# Design review: a minibinder against SpaK

The binder covers a surface of SpaK, a type III secretion system chaperone, where an exposed strand edge runs beside a hydrophobic patch and several acidic side chains. Structures and binding changes here are computed, not measured, and reflect how a prediction model rates each variant's interface.

Target sequence: MQYIDIATLVKDALLSGGCAADMIGDLDSHSTIALDFNWSPTIYVGRRDDDIWLWSRLCEYHENSVDLHAASLLKEMMKKLSWVRNDHLCFNEDQGYLELRGLVALSALEDGEKFREALEGFLERADTFRALLK

Starting binder, 94 residues: MEEKELKKALKEFLKEAEELLKKEGEEPLIKLKFKKGDFYFQAAMKGGQAIIIELPPKKEDSVQRIKILPGEKITPEELKEDIEKFFGIKIEKN

Modelled complex:
């Protein structure tokens, strides 16, 4: 059973994206990491058992908005993503928020470049779904 | 955490960063580490890029936050706004 250090994984993804190594400070290996962005939802990176999960709160959950956009949401969710285990992200409702969640594929955990691509892909999907829900 | 102490530290970081952003040529690494009680954060800026890392106090499944500010050509105003949004505060201007 391989222990996956999410701090190292995120650090390597940042390095792969061009962040200078001496800018990256200490990261805690055991805490969930929130990646905050200016234009996009926060991405949370968390470990559960041996699995690495990504998730974002897209917006407040409003049944009428989901109903209005249901066909668009379903069609976008049907798109296959190689960096997600079993190809697909999922929606969840939690504490009044609509969440986008994804179980990261083992292949996307192989190195920092693969994980960076997964993070970028998740960010693009989160932005797309949030835009559909406005 | 003492919001007044945080604002003072951030004002100093922003002032240093503003001077650096106005210079042409190679820019040095600017780092700030702030710790008061259980509150801790790091900020760094190099070549127009900045990173803020906030390490939470140990409790209830702590979440550490990382903000990567836009790449090249960030303005002092944009940097200030990003920092204010990250910490949820307002820093007195100028």
């Amino acid at each position: 059973m391989q222990y996956i250090d999410i701090a190292t994984l995120v650090k390597d993804a940042l390095l792969s994206g061009g962040c200078a190594a001496d800018m990256i400070g200490d990261l805690d290996s055991h805490s969930t990491i929130a990646l905050d962005f200016n234009w996009s939802p926060t991405i949370y990176v968390g470990r559960r058992d041996d699995d690495i999960w990504l998730w974002s709160r897209l917006c407040e959950y409003h049944e009428n908005s989901v109903d209005l956009h249901a066909a668009s949401l379903l069609k976008e969710m049907m798109k296959k993503l190689s960096w997600v285990r079993n190809d697909h992200l999922c929606f969840n409702e939690d504490q009044g928020y609509l969440e986008l969640r994804g179980l990261v594929a083992l292949s996307a955990l192989e190195d920092g470049e693969k994980f960076r691509e997964a993070l970028e892909g998740f960010l693009e999907r989160a932005d797309t779904f949030r835009a559909l829900l406005k | 955490m003492e919001e007044k102490e945080l604002k003072k530290a951030l004002k100093e970081f922003l002032k240093e960063a503003e001077e650096l952003l106005k210079k042409e040529g190679e820019e040095p690494l600017i780092k700030l580490k702030f710790k008061k009680g259980d509150f801790y954060f790091q900020a760094a800026m190099k070549g127009g890029q900045a990173i803020i890392i906030e390490l939470p106090p140990k409790k209830e499944d702590s979440v550490q936050r990382i903000k990567i500010l836009p790449g090249e050509k960030i303005t002092p105003e944009e940097l200030k706004e990003d920092i204010e949004k990250f910490f949820g505060i307002k820093i007195e201007k100028n």

The binder's fourth strand pairs with the target's edge, Gln64 and Ile66 making backbone hydrogen bonds to target Thr32, Ala34 and Asp36. Alongside, binder Leu29, Ala44, Lys46, Gln49 and Ile51 gather around target Met23. Each design is made from and compared with the baseline, the best binder up to that point.

## 1. Gln42His/Gln64Trp/Ile66Lys

With Gln42His/Gln64Trp/Ile66Lys, the binder likely ranks far below the baseline in predicted binding. Gln42 and Gln64 normally hydrogen-bond to the backbone of target Asp26 and Asp28, while Ile66 lies against target Leu27, Ile33 and Leu35. The variant has no reliable pose. A charge among those hydrophobic residues is a plausible cause, though the edits cannot be separated.

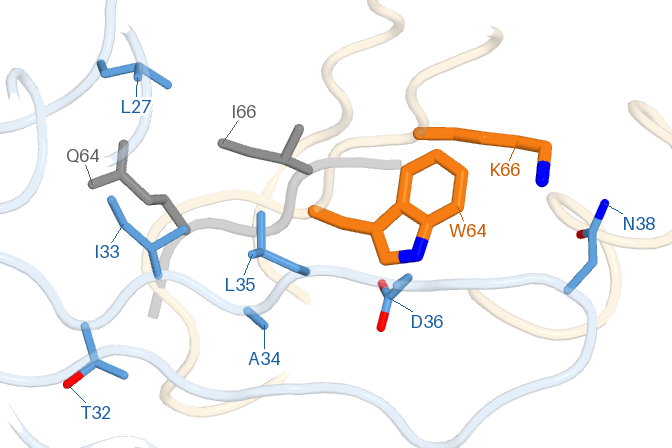
Gln64Trp/Ile66Lys overlaid on the baseline pose, with old side chains gray, new ones orange, and target residues, including Leu27, Ile33 and Leu35, blue. Throughout, dashed lines are the polar contacts of just the one model drawn; the text goes by what most predictions agree on, which may be fewer bonds.

## 2. Pro70Trp

When Pro70Trp is introduced into the baseline, predicted binding is weakened. This loop proline makes no lasting target contact, and the variant's placement is uncertain, so contacts do not explain the loss. The edit is set aside.

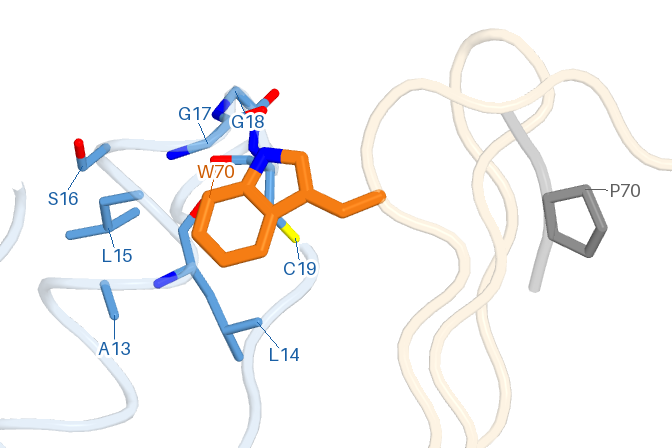
Pro70Trp overlaid on the baseline pose near target Leu14 and Gly17.

## 3. Leu29Ile/Gln49Tyr/Lys67Arg

With Leu29Ile/Gln49Tyr/Lys67Arg in place, the binder is predicted to underperform the baseline. Loop residue Leu29 and third-strand Gln49 both touch target Met23, and Lys67 rests on target Asp36 while hydrogen-bonding to Asn38. Reshaped side chains may fit these sites less well, but there is no dependable pose to show which matters.

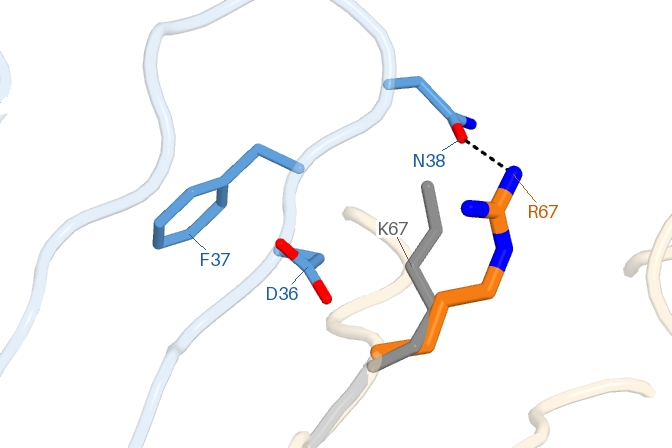
Lys67Arg beside target Asp36, Phe37 and Asn38.

## 4. Leu29Phe/Gln42Asn/Gln49Met/Lys67Glu

When you put Leu29Phe/Gln42Asn/Gln49Met/Lys67Glu into the binder, predicted affinity falls sharply. The edits alter two neighbours of target Met23, shorten the side chain reaching target Asp26, and put an acid beside target Asp36. Charge repulsion may contribute, although the variant cannot be placed with confidence.

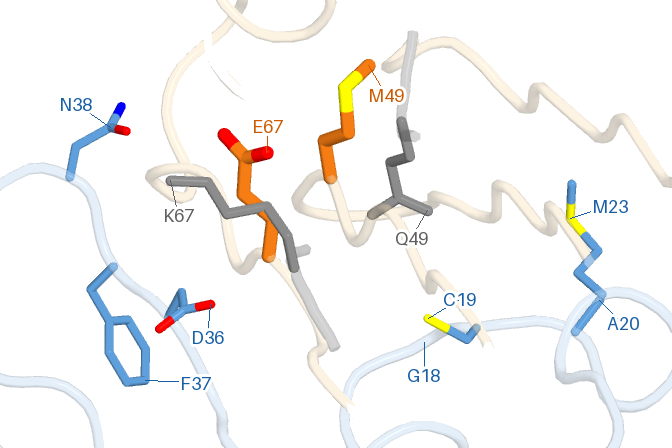
Lys67Glu and Gln49Met with target Met23, Asp36 and Asn38.

## 5. Gln49Trp/Val63Tyr/Ile66Leu/Phe86His

Gln49Trp/Val63Tyr/Ile66Leu/Phe86His is predicted to make the binder bind much worse. Large rings replace Gln49, against target Met23, and Val63, against target Thr32. Position 66 stays hydrophobic, and Phe86, in the second helix, only grazes target Asp36 beforehand. Crowding is possible, but no trustworthy pose emerges and no single edit can be blamed.

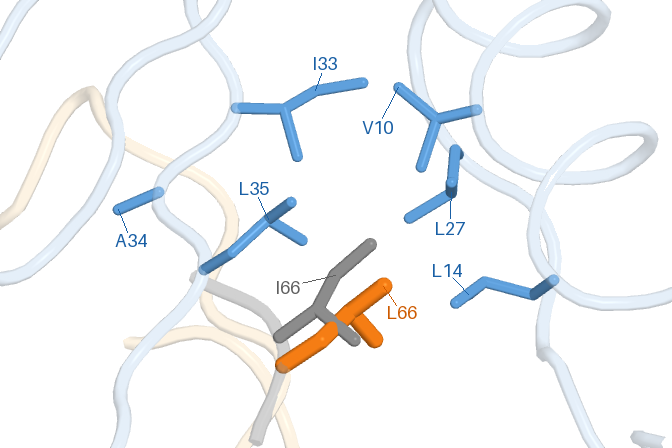
Ile66Leu among target Leu27, Ile33 and Leu35.

## 6. Ile66Gln

Ile66Gln is classed by the prediction as strongly affinity-reducing. A polar amide replaces the hydrocarbon against target Leu27, Ile33 and Leu35, and the binder loses its well-defined pose. Burying an amide without hydrogen-bond partners is costly, so this lone edit suggests the patch needs a nonpolar side chain. The starting binder remains the baseline.

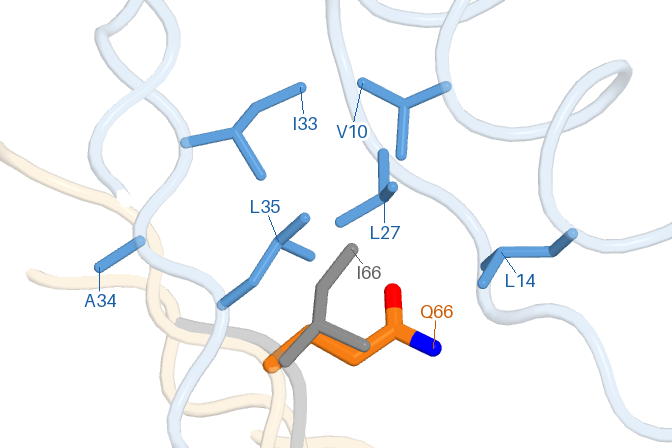
Ile66Gln facing target Leu27, Ile33 and Leu35.

## 7. Asp82Glu

With Asp82Glu, the binder is expected to rank above the baseline. Asp82, in the second helix, hydrogen-bonds to target Asn38, whereas the longer glutamate only brushes it. Binder Ile68 gains a backbone hydrogen bond with target Asp36 and contact with Phe37, while binder Arg65 loses its salt bridge to Asp36 and Lys67 its bond to Asn38. The extended strand pairing may outweigh those exposed polar contacts. Glu82 is carried forward.

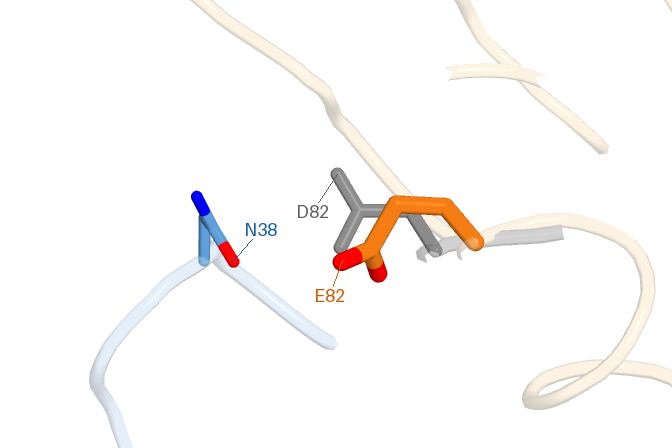
Asp82Glu beside target Asn38.

## 8. Ala44Lys/Arg65Gln/Glu82Arg

When Ala44Lys/Arg65Gln/Glu82Arg is introduced, modelled binding is greatly weakened. Ala44, on the second strand, sits against target Met23, while Arg65 and Glu82 hardly reach the target. A long, charged lysine may crowd the methionine, but the pose is unresolved and the other charge changes could also matter.

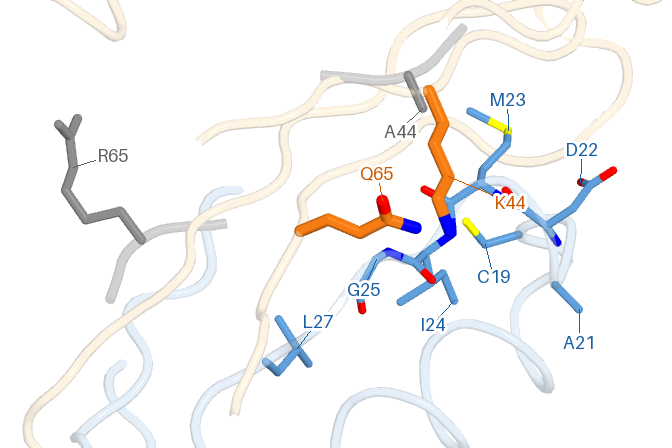
Arg65Gln and Ala44Lys overlaid on the baseline pose, with target Asp22, Met23 and Ile24.

## 9. Gln42Lys/Ser62Leu/Ile68Met

With Gln42Lys/Ser62Leu/Ile68Met in place, the modelled binder appears to fall far short of the baseline. The edits replace the amide bonded to target Asp26, a marginal loop serine, and the branched side chain against target Leu14 and Phe37. Losing either the bond or the packing could hurt; no firm pose distinguishes them.

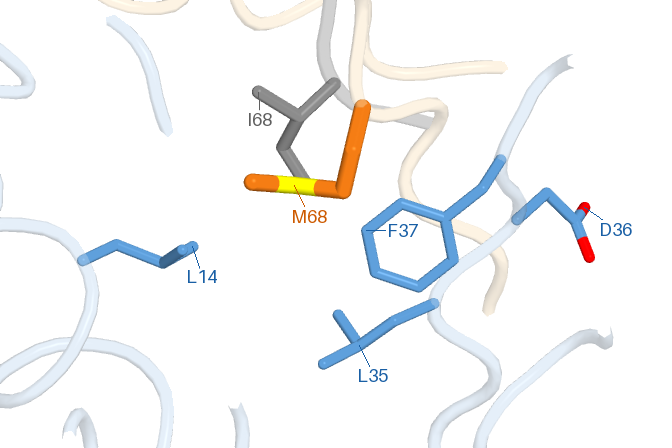
Ile68Met near target Leu14, Leu35 and Phe37.

## 10. Ala44Tyr/Lys46Val/Gln64Ile

When you put Ala44Tyr/Lys46Val/Gln64Ile into the binder, computed affinity drops steeply. Valine cannot reproduce the salt bridge from Lys46 to target Asp22, nor isoleucine the side-chain bonds from Gln64 to the backbone of target Asp28 and Ser31. Tyrosine also adds bulk at target Met23. Any of these could explain why no convincing pose remains.

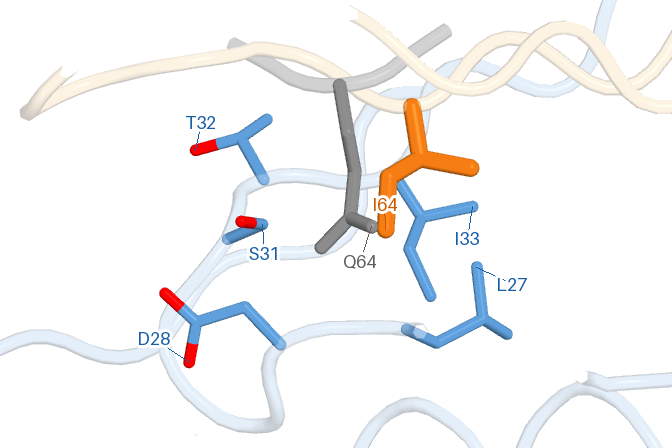
Gln64Ile beside target Asp28, Ser31 and Ile33.

## 11. Ile66Trp

Ile66Trp is predicted to make the binder bind better. Tryptophan keeps the strand pairing and the contacts with target Leu27, Ile33 and Leu35, and reaches on to target Ala7, Val10, Lys11 and Leu14. The indole probably fills hydrophobic space that isoleucine leaves open. Elsewhere, binder Lys67 regains its bond to target Asn38 and Gln42 bonds to the backbone of target Gly25, while Gln49 leaves target Met23. Trp66 joins the baseline.

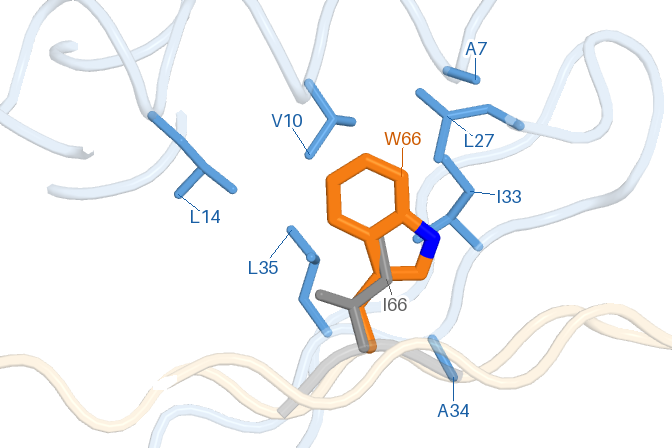
Ile66Trp among target Ala7, Val10, Leu14, Leu27 and Leu35.

## 12. Lys36Arg/Ile52Phe/Ser62Ala

Lys36Arg/Ile52Phe/Ser62Ala is predicted to be affinity-enhancing. Binder positions 36 and 52, on the first and third strands, make no persistent target contact before or after, and position 62 still only skims target Ser31 and Thr32. Binder Gln42 stops packing against target Gly25. The contacts do not explain the gain. All three edits are kept.

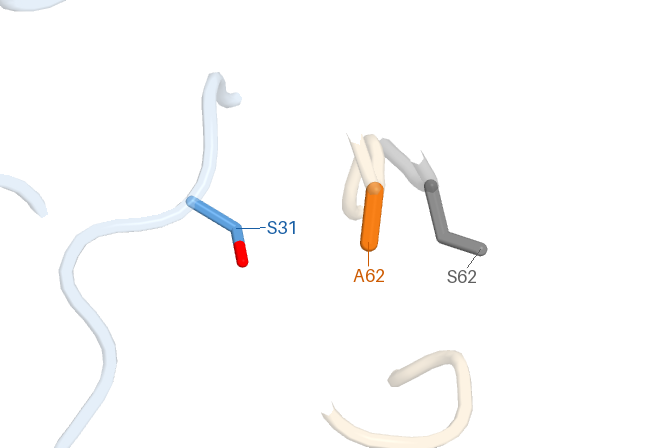
Ser62Ala next to target Ser31.

## 13. Asp38Glu/Met45Phe/Trp66Leu/Pro70Trp

With Asp38Glu/Met45Phe/Trp66Leu/Pro70Trp, the binder likely ranks above the baseline in predicted binding. Leu66 keeps the strand pairing and touches target Leu27 and Leu35, but gives up tryptophan's wider reach. Trp70 now lies on target Leu14 and Gly17 and hydrogen-bonds to the glycine's backbone. Binder Glu38 stays off the target and Phe45 only grazes target Met23, like their predecessors. Binder Lys58 gains a salt bridge to target Asp28, Val63 meets target Tyr44, and Gln42 bonds to the backbone of target Met23.

Pro70Trp alone is unfavorable in design 2, and Leu66 belongs to the losing design 5, so context seems to matter. Trp70 may take over coverage of target Leu14 from Trp66, but no edit is isolated. All four are carried forward.

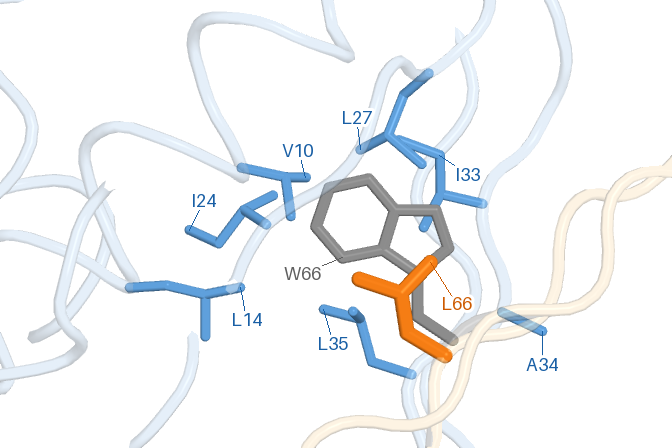
Trp66Leu among target Leu14, Leu27, Ile33 and Leu35.

## 14. Arg65Phe

When Arg65Phe is introduced into the baseline, predicted binding is severely weakened. Arg65, on the pairing strand, only lightly touches target Ala34 and Asp36, and the variant has no credible pose, so direct contacts explain little. Since the edit stands alone, a positive or polar side chain near this acidic edge may matter even without a salt bridge. Arg65 stays.

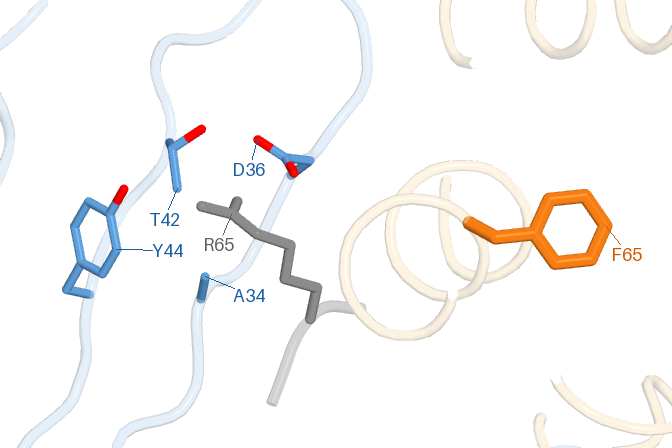
Arg65Phe overlaid on the baseline pose near target Ala34, Asp36, Thr42 and Tyr44.

## 15. Lys58Glu

With Lys58Glu in place, the binder appears to match the baseline in computed binding. This loop position loses its salt bridge to target Asp28, while binder Arg65 forms one with target Asp36. Either the exposed bridge is worth little or the new one compensates. The edit is not kept.

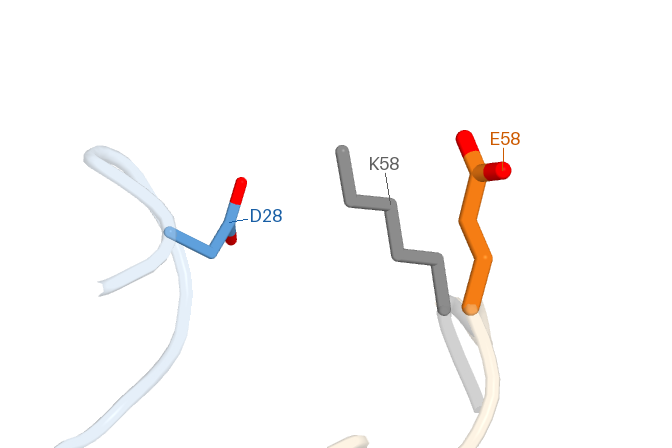
Lys58Glu near target Asp28.

## 16. Leu29Ser

When you put Leu29Ser into the binder, predicted affinity holds about level. Leucine's packing against target Asp22 and Met23 gives way to a hydrogen bond from serine to Asp22, apparently an even trade. The baseline retains Leu29.

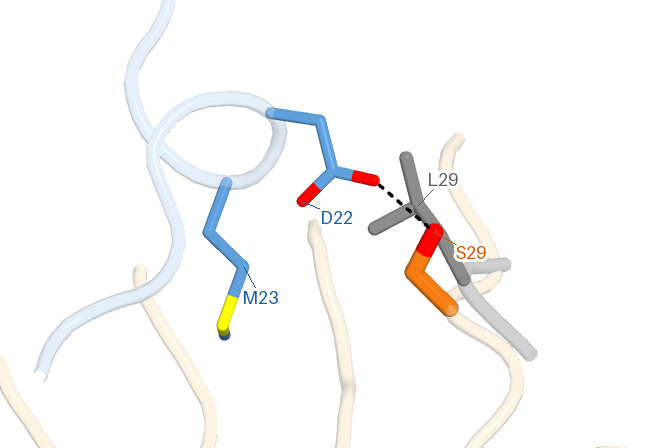
Leu29Ser beside target Asp22 and Met23.

## What SpaK wants from a binder

Design 13 is the best overall, with a confidently modelled interface and far better predicted binding than the start. It carries Lys36Arg/Asp38Glu/Met45Phe/Ile52Phe/Ser62Ala/Ile66Leu/Pro70Trp/Asp82Glu.

Final sequence: MEEKELKKALKEFLKEAEELLKKEGEEPLIKLKFKRGEFYFQAAFKGGQAIFIELPPKKEDAVQRLKILWGEKITPEELKEEIEKFFGIKIEKN

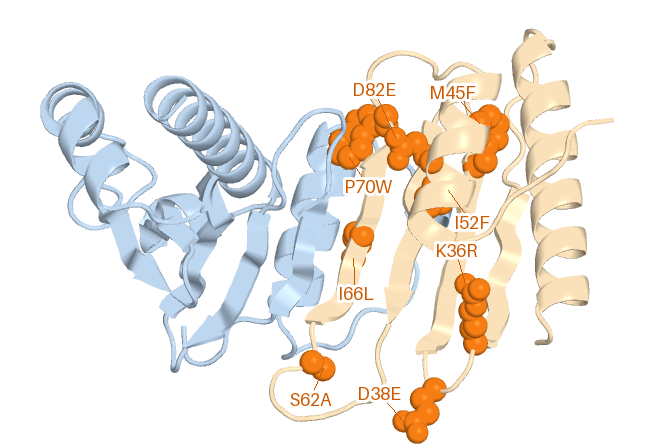
The final complex, with the target pale blue, the binder pale orange, and side chains that differ from the start as orange spheres.

The predictions favor a strand that pairs with target Thr32, Ala34 and Asp36 through binder positions 64, 66 and 68. Its side chains are a hydrogen-bonding glutamine at 64, a hydrophobic residue at 66, and isoleucine at 68 against target Leu14 and Phe37. Tryptophan improves on isoleucine at 66, while Leu66 and Trp70 are favored only within the combination of design 13. Glutamate is preferred to aspartate at 82.

Around target Met23, the best model keeps a small Ala44, a nonpolar Ile51, a hydrogen-bonding Gln42, and Lys46 paired with target Asp22. Binder positions 29 and 58 each tolerate a marked change in chemistry.

The predictions argue most directly against a polar side chain at 66 and phenylalanine in place of Arg65. Bulk at 44 and replacement of Gln42 or Gln64 also look risky, although that evidence comes only from combined edits.